# Nanobody design review: an Actinomycetes SnoaL-like domain-containing protein

Target, the SnoaL-like domain-containing protein: MTTEEIITALERAWNAGDGEAWAANFAEDADFVDVVGRIQRGRATIARESQNIFDTIYRGSTLRIRQVSSRPLGGGFDLVHTATVLSIPAGPMAGEAQAVQTKLVHDGLIVSFHNTIRGDIATFARHDGDLAARSPQEWDS

Starting nanobody (VHH), numbered sequentially: QLQLVESGGGLVQAGGSMRLSCAASRNIISYVVGWHRQAPGKQRELVAKINLFNTKYADSVKGRFTISRDNTKNTVYLQMNSLKVEDTAVYYCAALNIFTNDTYWGQGTQVTVSS

Backbone model:
Amino acid sequence: MTTEEIITALERAWNAGDGEAWAANFAEDADFVDVVGRIQRGRATIARESQNIFDTIYRGSTLRIRQVSSRPLGGGFDLVHTATVLSIPAGPMAGEAQAVQTKLVHDGLIVSFHNTIRGDIATFARHDGDLAARSPQEWDS
Amino acid sequence: QLQLVESGGGLVQAGGSMRLSCAASRNIISYVVGWHRQAPGKQRELVAKINLFNTKYADSVKGRFTISRDNTKNTVYLQMNSLKVEDTAVYYCAALNIFTNDTYWGQGTQVTVSS
């Protein structure tokens, strides 16, 4: 599969809420690093964990994936960066979420997938008295 | 099990400010944390929440309240400015584990805004 075909398949699987279809884009022994830094090892684990979030916090969500870059590394490997927008209609995660991914692709399958939040610096910066005393307009548009 | 303990409530004059704290018994990076409030005779309502991606506010508090978190202290804050008598309620901290969907509640802290 080409990089474009993988991206299309990932988008379709997410939007169908189908953990097995999502995981089918991964090598059998692939690593998936989620947004909180947990490492899921293997296609079966990726399928199960993805199905759980599709059934719960991300139920009914719509994922859009844009390729940022793709370049060959030699030996049949490609380094791929993508950006995502996730629209979540209801529940505790309702709203819009942005993330960036780095993928290592080999022979048309993802062997490593790293997901990173594209959030405000205030979400990850120190939340001491100076930040807490500011009005929402000063640090949250 | 996650325990949540709210603090910082009390009596404040209208127009004043107050900060609530929600101390968690362990790391909360994998949680959606929110403040809810319940006024006498009313349904409990979401005031503000913070997750990995976003903050969200009830329309009635937008521009006046700020939710923030400090993951090194396992604590979520609610800064309440320009307080109104209508903000009088018991404020509850709640947390939802994003992987298990288990939900945890604090015992609440009273906020009373006098005119």

All structures and binding outcomes here were computed, and none was tested by experiment.

## 1. F53W/F99Y

With F53W in CDR2 and F99Y in CDR3, predicted affinity fell below that of the starting design. Neither nanobody could be placed reliably on the target, so contacts could not explain the difference.

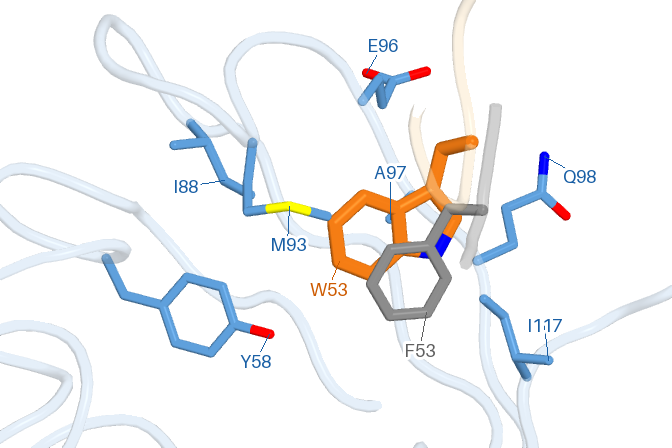
F53W near target Tyr58, Met93 and Ile117, with the old side chain gray, the new one orange and target residues blue. Throughout, dashed lines are the polar contacts of just the one model drawn; the text counts only contacts that most of the models share.

## 2. F99D

F99D made the starting design less likely to bind, by the model. A small, charged side chain replaced an aromatic ring in CDR3, and the binding mode remained uncertain.

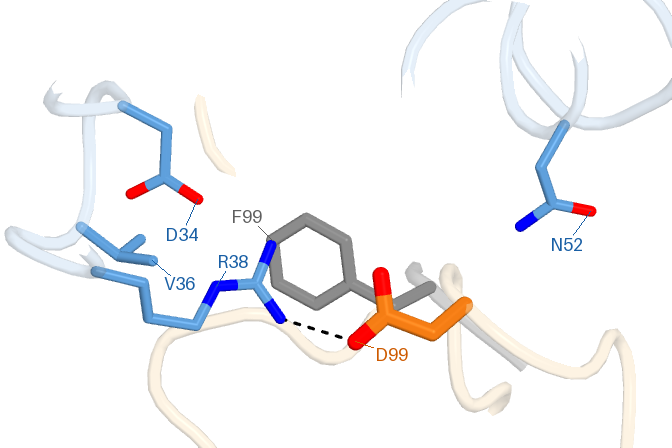
F99D with target Asp34, Val36, Arg38 and Asn52.

## 3. K49M/N51Y/F53I/L96I

Predicted affinity fell with K49M/N51Y/F53I/L96I. CDR2 lost a charge and a small amide, among other changes, but without a dependable pose no single edit could be blamed.

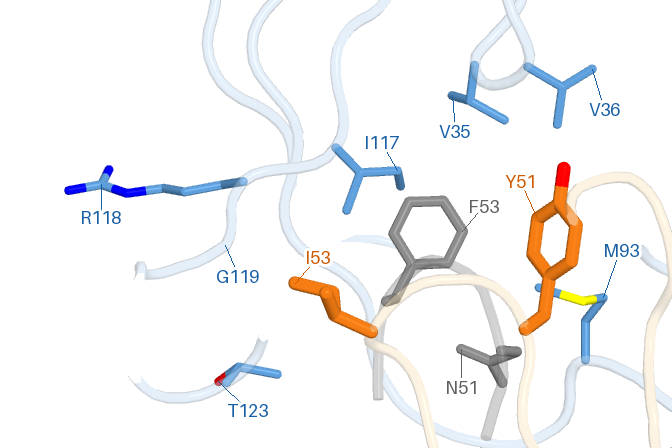
F53I and N51Y near target Val35, Val36, Met93 and Ile117.

## 4. F53W

F53W alone lowered predicted affinity. The larger ring did not settle the nanobody on the target in this background.

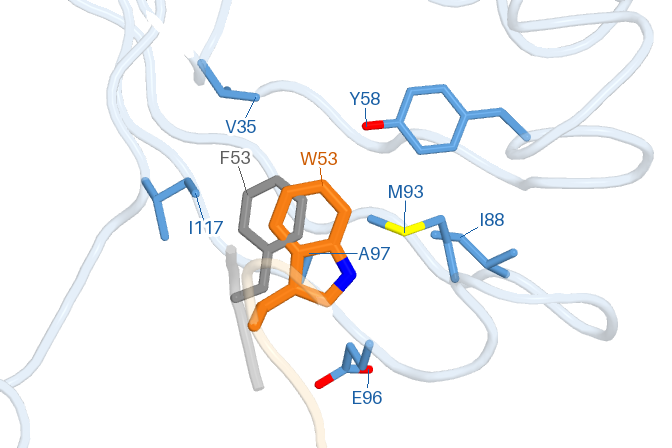
F53W with target Val35, Tyr58, Met93 and Ile117.

## 5. L52V/F53W

The L52V/F53W mutant was less likely to bind than the start, by the model. Shortening the tryptophan's neighbor still left no trustworthy contacts to interpret.

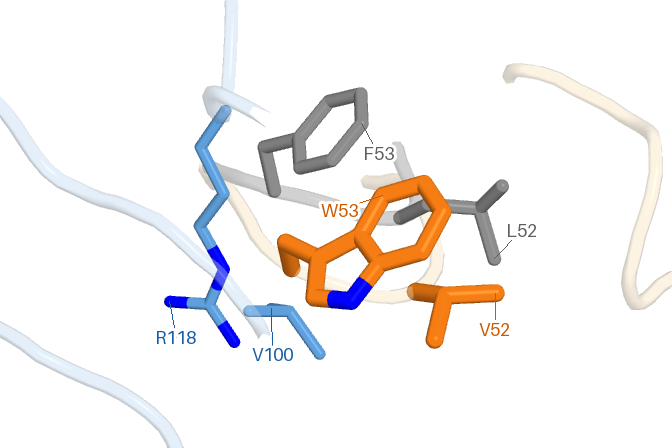
L52V/F53W near target Val100 and Arg118, with the old binder laid onto the new pose.

## 6. L52F

L52F reduced predicted affinity, leaving the start as the current lead. An aromatic ring may have been too bulky at this CDR2 position, although neither pose was reliable enough to show it.

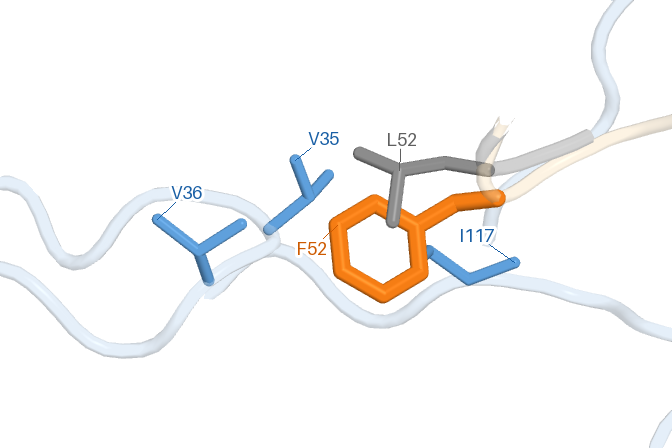
L52F with target Val35, Val36 and Ile117.

## 7. F53Y

Predicted affinity rose with F53Y, and this mutant became the current lead. A well-defined complex emerged, in which binder Tyr53 hydrogen-bonded to target Tyr58 and rested against target Met93, Ala97 and Ile117.

The edit added only a hydroxyl, which probably oriented the ring within this mostly hydrophobic patch. Tryptophan can also donate a hydrogen bond but had not helped alone, so geometry presumably mattered too.

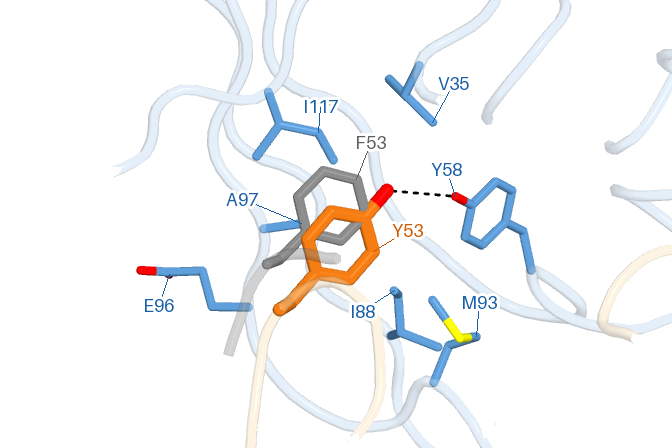
F53Y with target Tyr58, Met93, Ala97 and Ile117.

## 8. S30F/L96M

S30F/L96M sent predicted affinity far below that of the current lead. Binder Ser30 in CDR1 had grazed target Val36, and binder Leu96 in CDR3 had leaned on target Pro92. The mutant had no reliable placement. Either added bulk near the valine or a more flexible chain against the proline could have been responsible.

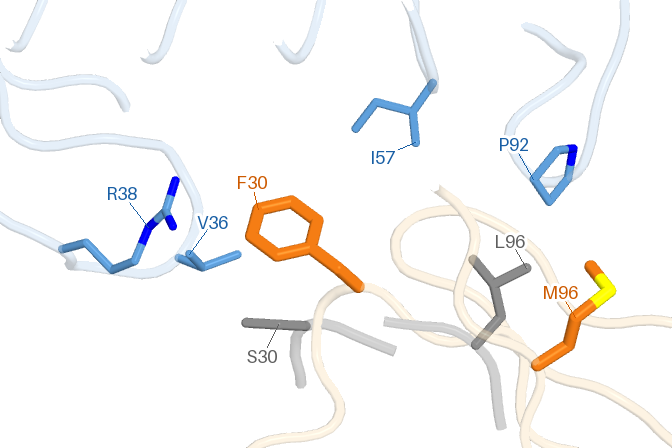
S30F/L96M with target Val36, Arg38, Ile57 and Pro92.

## 9. Y53W/K56S/F99Y/N101V

Y53W/K56S/F99Y/N101V raised predicted affinity sharply, and all four edits passed into the current lead. The nanobody shifted on the target. Binder Trp53 kept the hydrogen bond to target Tyr58 and the packing with Ala97 and Ile117, while its broader ring exchanged target Met93 for Val35 and Ala99.

In CDR3, Phe99 had lain against target Val36, Arg38 and Ile53. Binder Tyr99 kept the first two contacts and a backbone hydrogen bond to target Asn52, and added a hydrogen bond to target Asp34, whose carboxylate is a natural partner for a hydroxyl. Binder Val101 met target Thr56, where Asn101 had made no lasting contact. Neither lysine nor serine at binder position 56 engaged the target steadily.

The unedited binder Lys49 also gained a hydrogen bond to the backbone of target Gly91. No edit could be credited alone. Trp53 and Tyr99 together had lowered predicted affinity in the first mutant, so their value apparently depended on K56S, N101V or both.

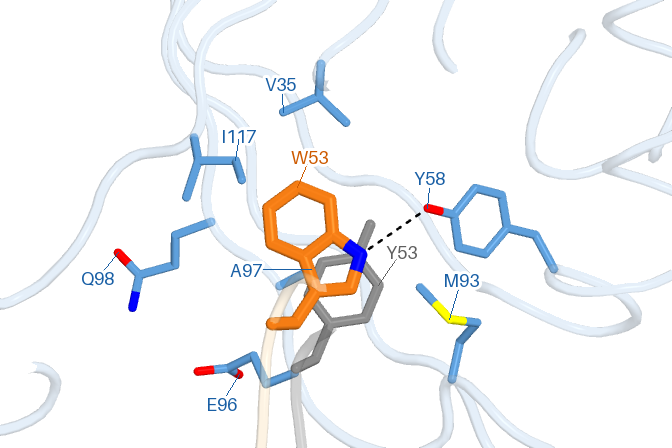
Y53W with target Val35, Tyr58, Met93, Ala97 and Ile117.

## 10. L52W

By the model, L52W made the current lead far less likely to bind. Binder Leu52 had nestled among target Val36, Met93 and Ile117, and with tryptophan the pose became uncertain. Together with L52F, this suggested that the patch had little room for an aromatic ring.

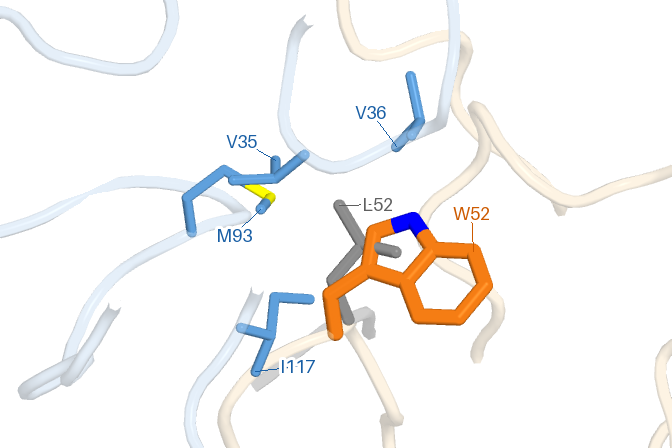
L52W with target Val35, Val36, Met93 and Ile117.

## 11. I29Q/N51G

A large fall in predicted affinity followed I29Q/N51G. Binder Ile29 had only brushed target Val36, whereas binder Asn51 had hydrogen-bonded to the backbone of target Pro92 and packed against Met93. The mutant gave no convincing complex. Glycine removed that amide and may have loosened CDR2, but the polar glutamine could also have contributed.

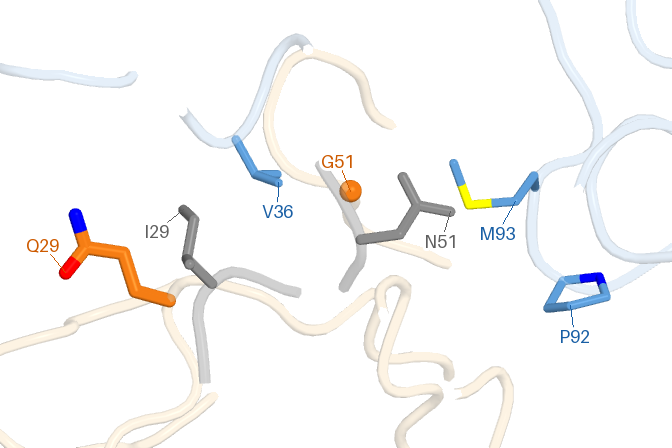
I29Q/N51G with target Val36, Pro92 and Met93.

## 12. N54V/I98V

With N54V/I98V, predicted affinity fell steeply. Binder Asn54 had hydrogen-bonded to the backbone of target Glu96, and binder Ile98 had sat against target Ile57. Valine's side chain cannot make that bond and offers less packing surface than isoleucine, and either change might have cost the mutant its defined pose.

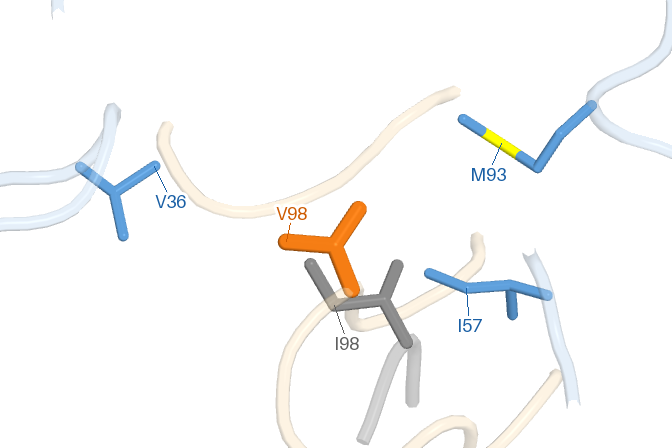
I98V with target Val36, Ile57 and Met93.

## 13. L96M/I98E

The model rated L96M/I98E far less likely to bind. Binder Leu96 and Ile98 had made nonpolar contacts with target Pro92 and Ile57, respectively, and their replacements could not be placed with confidence. A charge beside target Ile57 was plausibly costly, though L96M, also present in the eighth mutant, could not be ruled out.

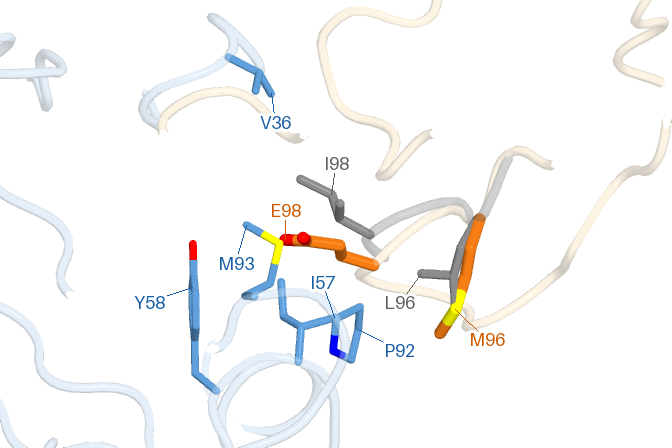
L96M/I98E laid onto the earlier design's pose, near target Ile57, Tyr58 and Pro92.

## 14. K49L/N51V/W53M/N54I

K49L/N51V/W53M/N54I cut predicted affinity heavily. The original CDR2 residues had hydrogen-bonded to target Gly91, Pro92, Tyr58 and Glu96, respectively, and their nonpolar replacements left the pose unresolved. The likely reason was that the target loop's backbone needed polar partners, although the broad tryptophan ring was lost as well.

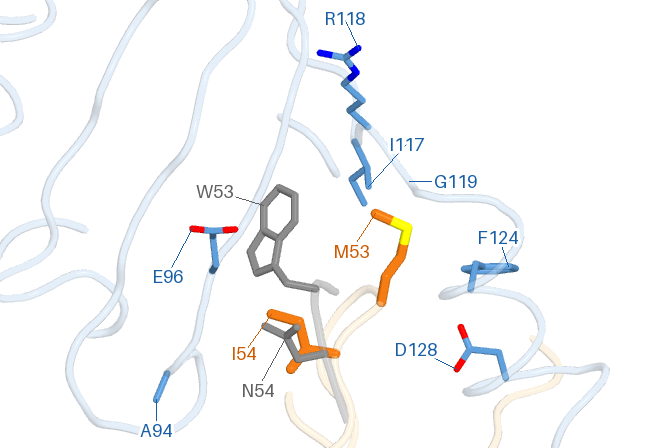
W53M and N54I laid onto the earlier design's pose, near target Ala94, Glu96 and Ile117.

## 15. I98V

On its own, I98V caused a large drop in predicted affinity. Binder Ile98 had packed against target Ile57, and removing one carbon left no dependable pose, suggesting that the contact needed isoleucine's reach. This edit could have accounted for the twelfth mutant's result, leaving the effect of N54V unknown.

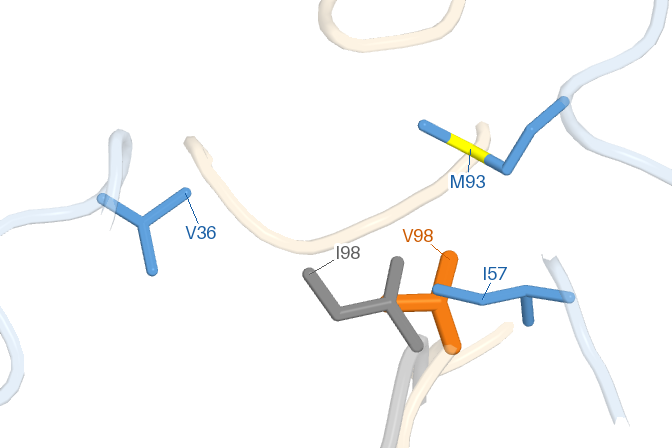
I98V beside target Val36, Ile57 and Met93.

## 16. L52V/Y57N

L52V/Y57N made the nanobody more likely to bind, by the model, and both edits were kept. Binder Val52 retained leucine's contacts with target Val36 and Ile117 but gave up Met93. Binder position 57 had no steady target contact before or after.

These contacts did not explain the gain, and neither edit was tested alone. L52V had also been part of the unfavorable fifth mutant, so valine could not be called generally preferable.

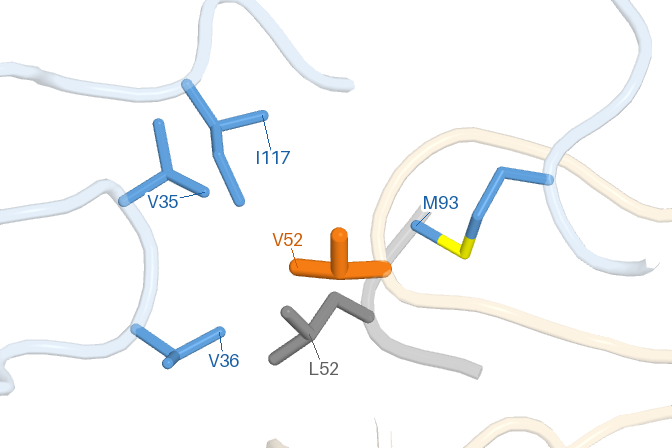
L52V with target Val35, Val36, Met93 and Ile117.

## The resulting design and the target's preferences

The best design carried L52V/F53W/K56S/Y57N/F99Y/N101V. Its interface was confidently modelled, and its predicted affinity was far above that of the start.

Final sequence: QLQLVESGGGLVQAGGSMRLSCAASRNIISYVVGWHRQAPGKQRELVAKINVWNTSNADSVKGRFTISRDNTKNTVYLQMNSLKVEDTAVYYCAALNIYTVDTYWGQGTQVTVSS

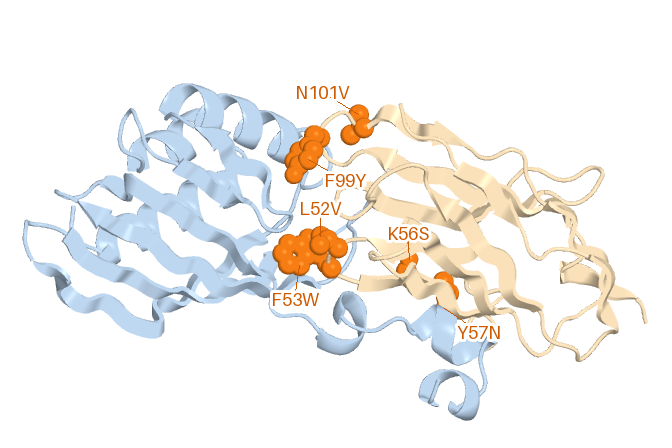
The final complex, with the target pale blue, the binder pale orange and side chains that differ from the start as orange spheres.

The predictions favor a hydrogen-bonding aromatic at binder position 53, reaching target Tyr58 while covering Ala97 and Ile117. Tyrosine served alone, and tryptophan only alongside other edits. Binder position 52 suits a modest aliphatic side chain against target Val36 and Ile117. Polar residues at binder positions 49, 51 and 54 match the backbone of the target loop from Gly91 to Glu96, though their separate contributions were not isolated.

In CDR3, the favored combination has Leu96 on target Pro92, Tyr99 against target Asp34, Arg38 and Asn52, and Val101 on target Thr56. Binder Ile98 is worth keeping, although its packing with target Ile57 was not among the final design's main contacts. CDR1 adds nonpolar support, with Ile29 on target Val36 and Val32 on target Pro92.

The predictions argue against aromatic bulk at binder position 52 and a shorter side chain at 98. With less certainty, because the edits came in groups, they also disfavor phenylalanine at 30, methionine at 96, a charge at 98 and stripping CDR2 of its hydrogen-bonding side chains.